# Antibody substitutions against elongation factor 1-beta

The target is elongation factor 1-beta from Methanococcus maripaludis.

Target sequence: MATVIAKVKVMPTSPEVDKESLKATLKELVENNDAKCRGVSDEPLAFGLYTVFVMVEMEEKEGGMDPIEEAMNALENVESAEVVELSLV

Starting antibody Fv, with heavy (HC) and light (LC) chains each numbered sequentially: VH: QVQLVQSGPEVKKPGASVKVSCKASGYNARYMYLSWVRQAPGQGLEWLGWIFSLNGKANYAQKFQGRVTMTTDTSTSTASMELRSLRSDDTAVYYCARSVGSELDDEGDIIFGFFDPWGQGTLVTVSS VL: DIQMTQSPVSLSASVGDRVTITCRASQSIEDELNWYQQKPGRAPKLLIYYADKQVTGGPSRFSGRGSETEFSLTISSLQPEDFATYYCQQGYRGPATFGQGTKLEIK

Here is the predicted structure of the unmutated complex.
């Protein structure tokens, strides 16, 4: 059974979203969905906007990262969440 | 699926520079951390630094600060490492490797993860 | 820098033997310890990641264990193709550092 290591790019809905609160929410979301959060980082973009990157470790299973990606996209303060790098190890 | 193919061997004189390239296939290099690691003949492995392809930010091992430059070109999925002011003890096989699970944590410290896959290596020989 | 110390530096064993290689970190690295196999003239190859996880398609006879500062790699039944040098590597904090290697020779 392979392990999935994925990087998720998360965009907040606005610059006013508190980045530390969003990062904590994303970590909890991952860990509440049968996965481990390996790290959460942010990068400035423009005009106060920032991007968050979440590193996810989980065992390979039906649906893969889809449930986590969908749960992240459903968060009120998330404009988008997208898996941008994925490895099966 | 992911493969890293490096440029061919180089022979250089002391004081010269060398540039080694690493072409990636089988994945989107835009968000990749790529590391360079070297191995002198009969010796162990030594990390030189890494680069994040999205923004071109690099982090170099202190030993190589000032002598190494790493670049990426996401349009060609190619990374390069240039080592300047070569000395005979820079003779080594230079590897590129994808850093999996790599990220900056909340405190700005670097989490590396592991290296997979590795390029085939590029022998750089520095001799008079 | 986090220093990684491997033991033994070299080891001779027979086909079928159970062998264990150890790796100690100078500070806690949680589970961020990885193992690589390298054969002469070849690039290192990932065997074990995050202390105890086997690479998909890799030989099941390789297992890892440990956490914090003490780690080991075990080969449960040594095969002729296992003649190689083994490296541990911490992935916890920069710079990435490797153990000095363990050369495994078949008697």
């Amino acid at each position: 059974m392979a392990t999935v290591i994925a990087k998720v790019k998360v965009m907040p809905t606005s610059p006013e979203v508190d980045k530390e609160s969003l990062k904590a929410t994303l970590k909890e979301l991952v860990e509440n969905n049968d996965a481990k959060c390996r790290g959460v980082s942010d990068e400035p973009l423009a005009f106060g906007l920032y991007t968050v990157f979440v590193m996810v470790e989980m065992e390979e299973k039906e649906g893969g990262m889809d449930p986590i990606e969908e749960a992240m996209n459903a968060l009120e303060n998330v404009e988008s969440a997208e898996v941008v790098e994925l490895s099966l190890v | 699926q992911v493969q890293l193919v490096q440029s061919g061997p180089e022979v250089k004189k002391p004081g010269a520079s060398v540039k080694v390239s690493c072409k990636a296939s089988g994945y989107n290099a835009r968000y990749m951390y790529l590391s360079w690691v070297r191995q002198a003949p009969g010796q162990g492995l030594e990390w030189l630094g890494w680069i994040f392809s999205l923004n071109g930010k690099a982090n170099y091992a202190q030993k190589f600060q000032g002598r190494v430059t790493m670049t990426t070109d996401t349009s060609t999925s190619t990374a390069s490492m240039e080592l300047r002011s070569l000395r005979s003890d820079d003779t080594a096989v230079y590897y590129c490797a994808r850093s999996v699970g790599s990220e900056l944590d909340d405190e700005g410290d670097i989490i590396f993860g592991f290296f997979d896959p590795w390029g085939q290596g590029t022998l750089v020989t520095v001799s008079s | 820098d986090i220093q990684m110390t491997q033991s033994p530096v070299s080891l001779s064993a027979s086909v079928g033997d159970r062998v264990t290689i150890t790796c100690r970190a100078s500070q806690s690295i949680e589970d961020e310890l990885n193992w690589y196999q390298q054969k002469p003239g070849r690039a290192p190859k990932l065997l074990i990641y995050y202390a105890d996880k086997q690479v998909t398609g890799g030989p099941s006879r390789f297992s890892g264990r440990g956490s914090e500062t003490e780690f080991s790699l075990t080969i449960s039944s040594l095969q002729p193709e296992d003649f190689a040098t083994y490296y541990c590597q911490q992935g916890y904090r920069g710079p990435a550092t490797f153990g000095q290697g363990t050369k495994l020779e078949i008697k």

All structures here are computed, and every statement about binding comes from a prediction, not a measurement.

## The first loops and the target's basic residues

Predicted binding strength for the HC M32Y, LC E32Q variant is far lower than for the running best, the starting design. HC M32 only grazes target E85, whereas LC E32 forms a salt bridge with target R38. Glutamine removes that charge and tyrosine adds bulk. Either could matter, but the mutant has no reliable pose to inspect.

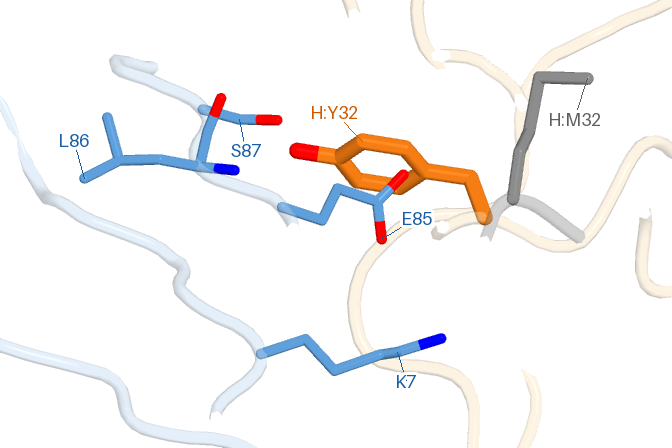
HC M32Y overlaid on the earlier pose near target K7, E85, L86 and S87, with the old side chain gray, the new one orange and target residues blue. The close-ups each come from a single predicted structure, whose polar contacts are dashed; the text counts only contacts that most of the models share.

According to the structural model, HC Y33L with LC E32Y sharply decreases binding. HC Y33 has only a marginal contact with target K7, and the model cannot place this mutant with confidence. Both mutants so far neutralize LC E32, which suggests that its pairing with target R38 matters, though neither isolates it.

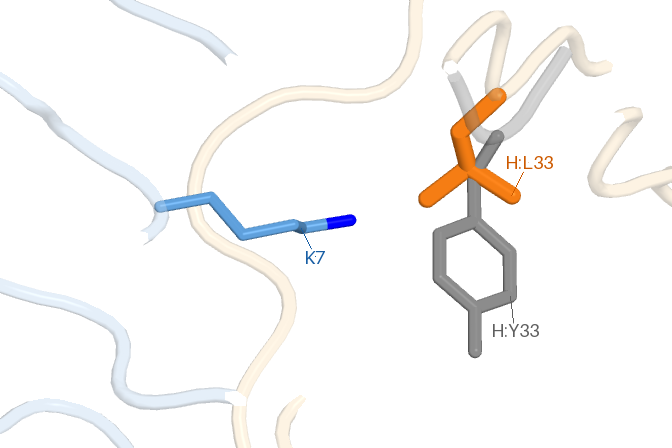
HC Y33L overlaid on the earlier pose, with target K7.

The conservative pair HC L104I and LC V55A is predicted to weaken binding. HC L104, in CDR-H3, brushes target V40 and S41, and LC V55, in CDR-L2, brushes target V89. No dependable pose emerges, and such light contacts do not explain the loss.

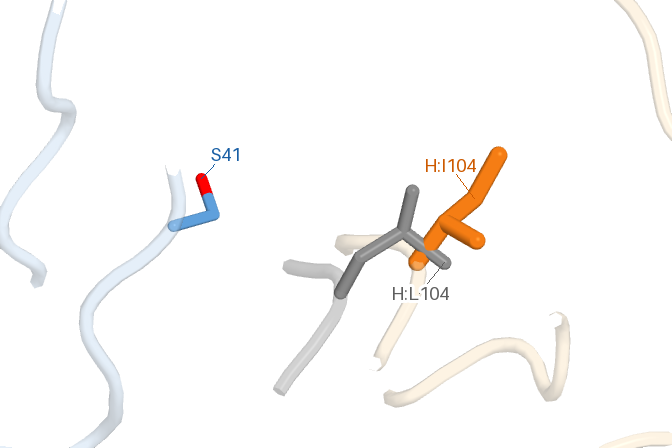
HC L104I overlaid on the earlier pose, with target S41.

In mutant HC D106S, LC D31N, predicted binding is greatly diminished. HC D106 forms a salt bridge with K23 on a target helix, while lying near the like-charged target E20. LC D31 pairs with target K36 and R38. Neutral replacements cannot form these salt bridges, which may be why the binding mode becomes uncertain.

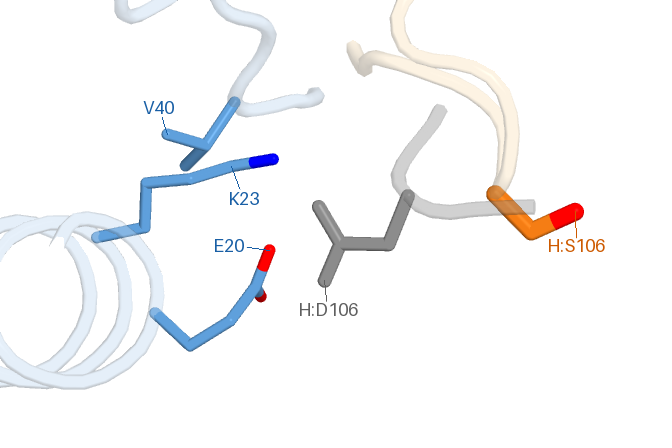
HC D106S overlaid on the earlier pose, with target E20, K23 and V40.

## Aromatic side chains and the target's strands

Computed binding strength for the HC D106G, HC F114W variant is far below that of the running best. Glycine gives up the salt bridge to target K23. HC F114 rests against target V89, where the larger tryptophan may not fit. With no trustworthy pose, the two effects cannot be separated.

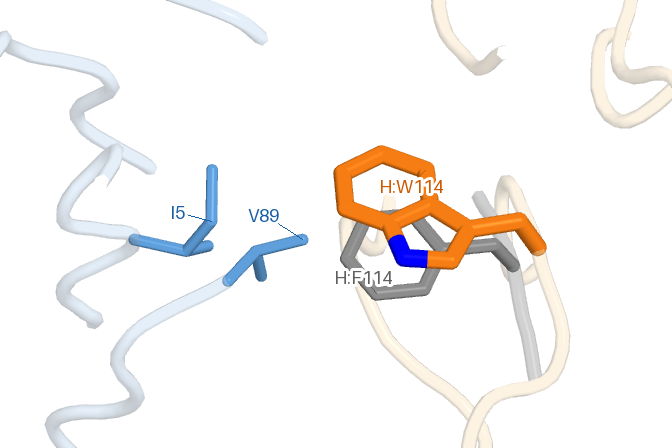
HC F114W, with target I5 and V89.

According to the model, LC E32D with LC Y49N greatly decreases binding. The framework residue LC Y49 packs against target T3 and V89, and hydrogen bonds to T3 and the V89 backbone. Asparagine lacks its broad ring, and aspartate at LC 32 may be too short to reach target R38. The mutant's placement is unresolved.

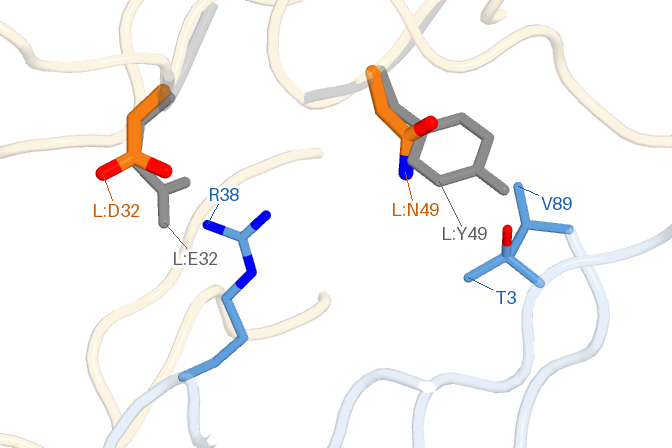
LC Y49N and LC E32D overlaid on the earlier pose, with target T3, R38 and V89.

Replacing two tyrosines, HC Y31R and LC Y50L, weakens predicted binding. HC Y31 lies against target K9, F53 and V84, and its backbone hydrogen bonds to target K7. Arginine keeps only the V84 contact. LC Y50 spans target I5, R38 and E57, whereas leucine reaches only R38.

Elsewhere, HC L104 gains packing against target K7 and V54, and LC T56 leaves target A2. The flat rings seem to cover these strands better than their replacements do.

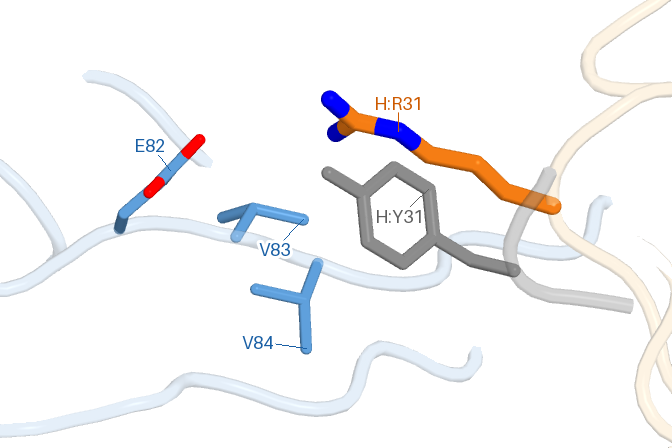
HC Y31R with the old binder overlaid on the new pose, near target E82, V83 and V84.

In mutant HC L104Y, LC D31E, predicted binding is roughly preserved. Tyrosine at HC 104 only skims target S41, much as leucine does. Glutamate at LC 31 keeps the charge but loses the salt bridges to target K36 and R38. New packing of HC Y27 against target E85 and HC F52 against target F53 may compensate. The running best is unchanged.

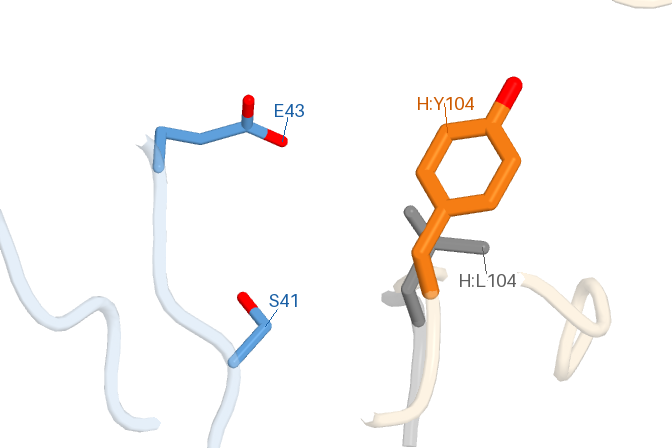
HC L104Y, with target S41 and E43.

Binding strength for the HC Y31D, LC Y50D variant is predicted to be far lower than for the running best, and no convincing pose is found. Although target K9 and R38 are positive, a short carboxylate probably cannot replace a ring that also covers nonpolar target residues such as F53 or I5. Aspartate at LC 50 could also repel target E57.

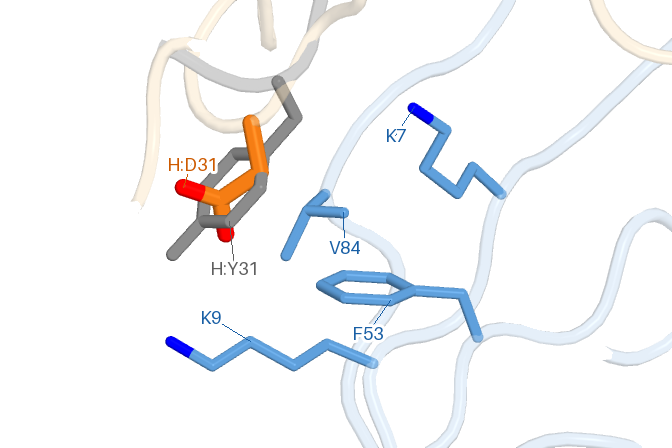
HC Y31D, with target K7, K9, F53 and V84.

According to the structural model, HC N55Y with LC Y50E strongly decreases binding, leaving the pose in doubt. HC N55, in CDR-H2, hydrogen bonds to target E43, a geometry that the much longer tyrosine is unlikely to reproduce. Glutamate at LC 50 again exchanges a ring for an acid near target E57.

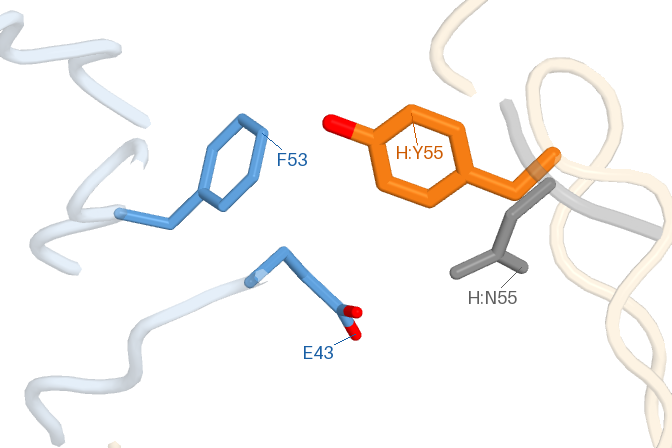
HC N55Y overlaid on the earlier pose, with target E43 and F53.

## CDR-H3 and its light-chain neighbors

The CDR-H3 pair HC S102D and HC D105S greatly strengthens predicted binding. HC S102 only grazes target K7 and M55, whereas aspartate hydrogen bonds to target S41 and packs against M55. HC 105 stays peripheral, with aspartate brushing target V40 and serine brushing V40 and K23.

HC F52 also gains packing against target E43 and F53, and LC K53 gains a salt bridge to target E59, while LC T56 loses its packing on target A2. Moving the acid along the loop plausibly gives it a better partner, though neither substitution is tested alone. This mutant becomes the running best.

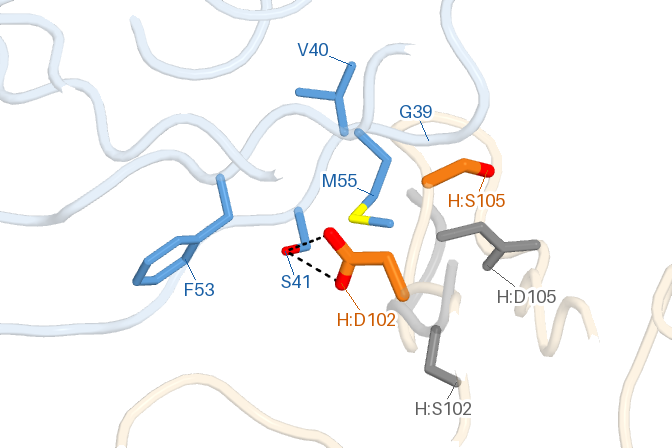
HC S102D and HC D105S, with target G39, V40, S41, F53 and M55.

In mutant HC D106G, LC Y49F, predicted binding is enhanced. In the running best, HC D106 has no salt bridge to target K23 but still sits near target E20. Glycine makes no steady contact and may relieve that repulsion. Phenylalanine at LC 49 gives up the hydrogen bonds to target T3 and V89 but packs against both, suggesting that the ring matters more than the hydroxyl.

Both substitutions join the running best. HC D106G also appears in the earlier, much poorer mutant with HC F114W, so its effect must be read alongside its partner and background.

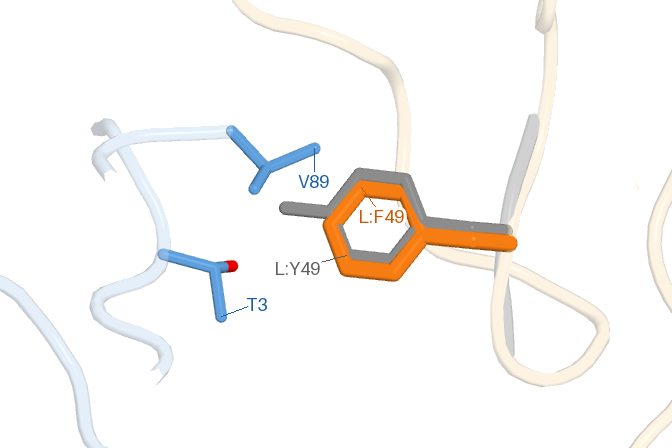
LC Y49F, with target T3 and V89.

Modelled binding strength for the HC F112V, LC D31S variant is lower than for the running best. Valine loses the faint contact of HC F112 with target R38 and G39. Serine loses the salt bridges of LC D31 to target K36 and R38, and HC K57 also loses its salt bridge to target E43. The lost charge pairing is a plausible cause, although the LC D31E mutant shows that losing the LC 31 pairing need not lower the prediction.

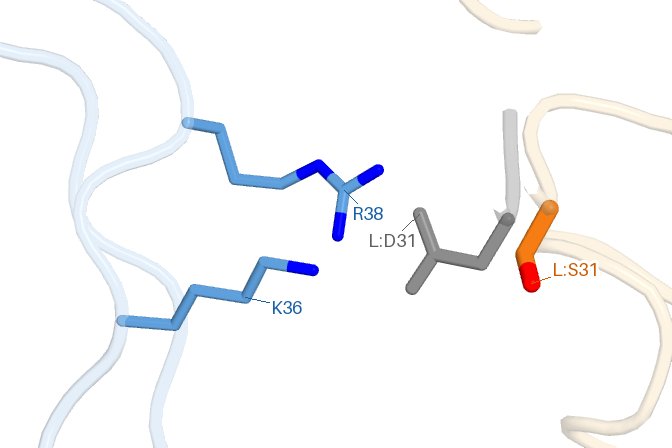
LC D31S, with target K36 and R38.

According to the model, HC G101K with LC D31N decreases binding by a large margin, and the complex has no well-defined arrangement. HC G101 just touches target K7 and M55, so lysine may crowd the site and bring positive charge near K7. Asparagine again removes the charge facing target K36 and R38.

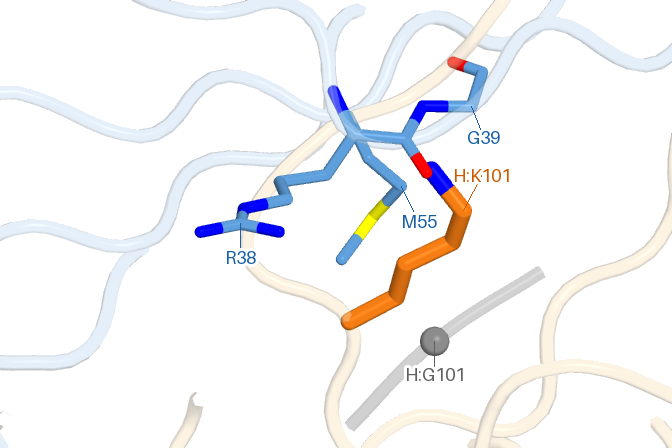
HC G101K overlaid on the earlier pose, with target R38, G39 and M55.

## The heavy-chain rings at target F53 and V89

The aromatic-site substitutions HC Y31W and HC F114Q greatly weaken predicted binding, with no reliable pose. Tryptophan remains aromatic but may not fit the tyrosine's place against target K9, F53 and V84. Glutamine puts a polar group where phenylalanine covers the nonpolar target V89. Either change could be responsible.

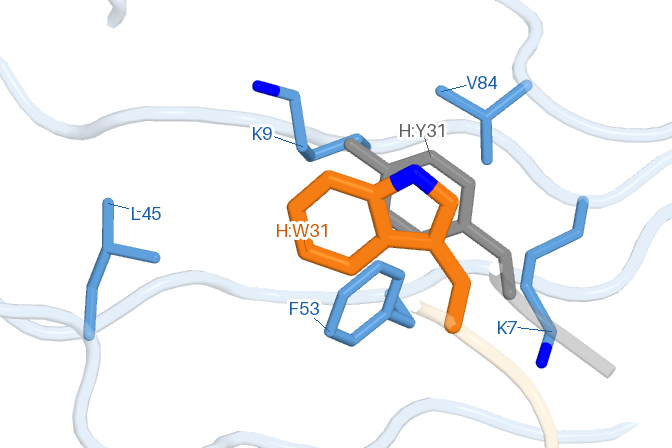
HC Y31W, with target K7, K9, L45, F53 and V84.

## What the target wants from a binder

The best design overall carries HC S102D, HC D105S, HC D106G and LC Y49F. It has a confidently modelled interface and is predicted to bind far better than the start.

Final sequence: VH: QVQLVQSGPEVKKPGASVKVSCKASGYNARYMYLSWVRQAPGQGLEWLGWIFSLNGKANYAQKFQGRVTMTTDTSTSTASMELRSLRSDDTAVYYCARSVGDELSGEGDIIFGFFDPWGQGTLVTVSS VL: DIQMTQSPVSLSASVGDRVTITCRASQSIEDELNWYQQKPGRAPKLLIFYADKQVTGGPSRFSGRGSETEFSLTISSLQPEDFATYYCQQGYRGPATFGQGTKLEIK

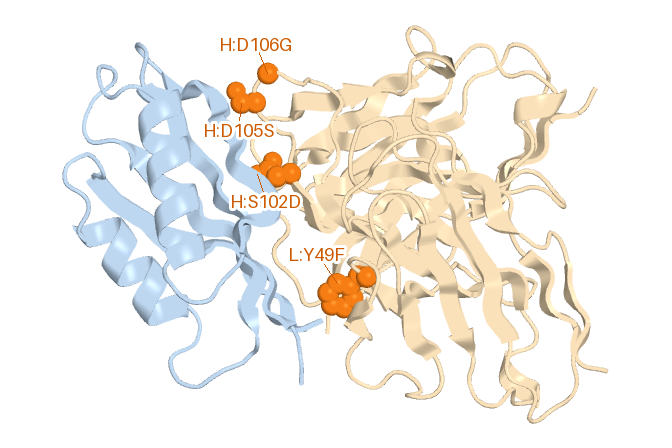
The final complex, with the target pale blue, the binder pale orange and side chains that differ from the start as orange spheres.

The predictions favor rings of the original size across the target's strands: HC Y31 over target K9, F53 and V84, LC Y50 over target I5, R38 and E57, and HC F114 and LC F49 against target V89. HC F52, L54 and V100 add nonpolar packing.

They also favor well-placed polar partners. LC D31 and E32 meet target K36 and R38, and LC K53 meets target E57. HC N55 and K57 engage target E43, while HC R98 reaches target E85 and S87. In CDR-H3, the favored arrangement is HC D102 bonded to target S41, HC S105 bonded to target K23 and D42 in the final model, and an uncharged glycine at HC 106.

The predictions argue against replacing the rings with acids, small polar residues or tryptophan, neutralizing LC 31 or 32, and adding bulk at HC 55 or 101. Because every mutant pairs two substitutions, these preferences for individual positions remain inferences.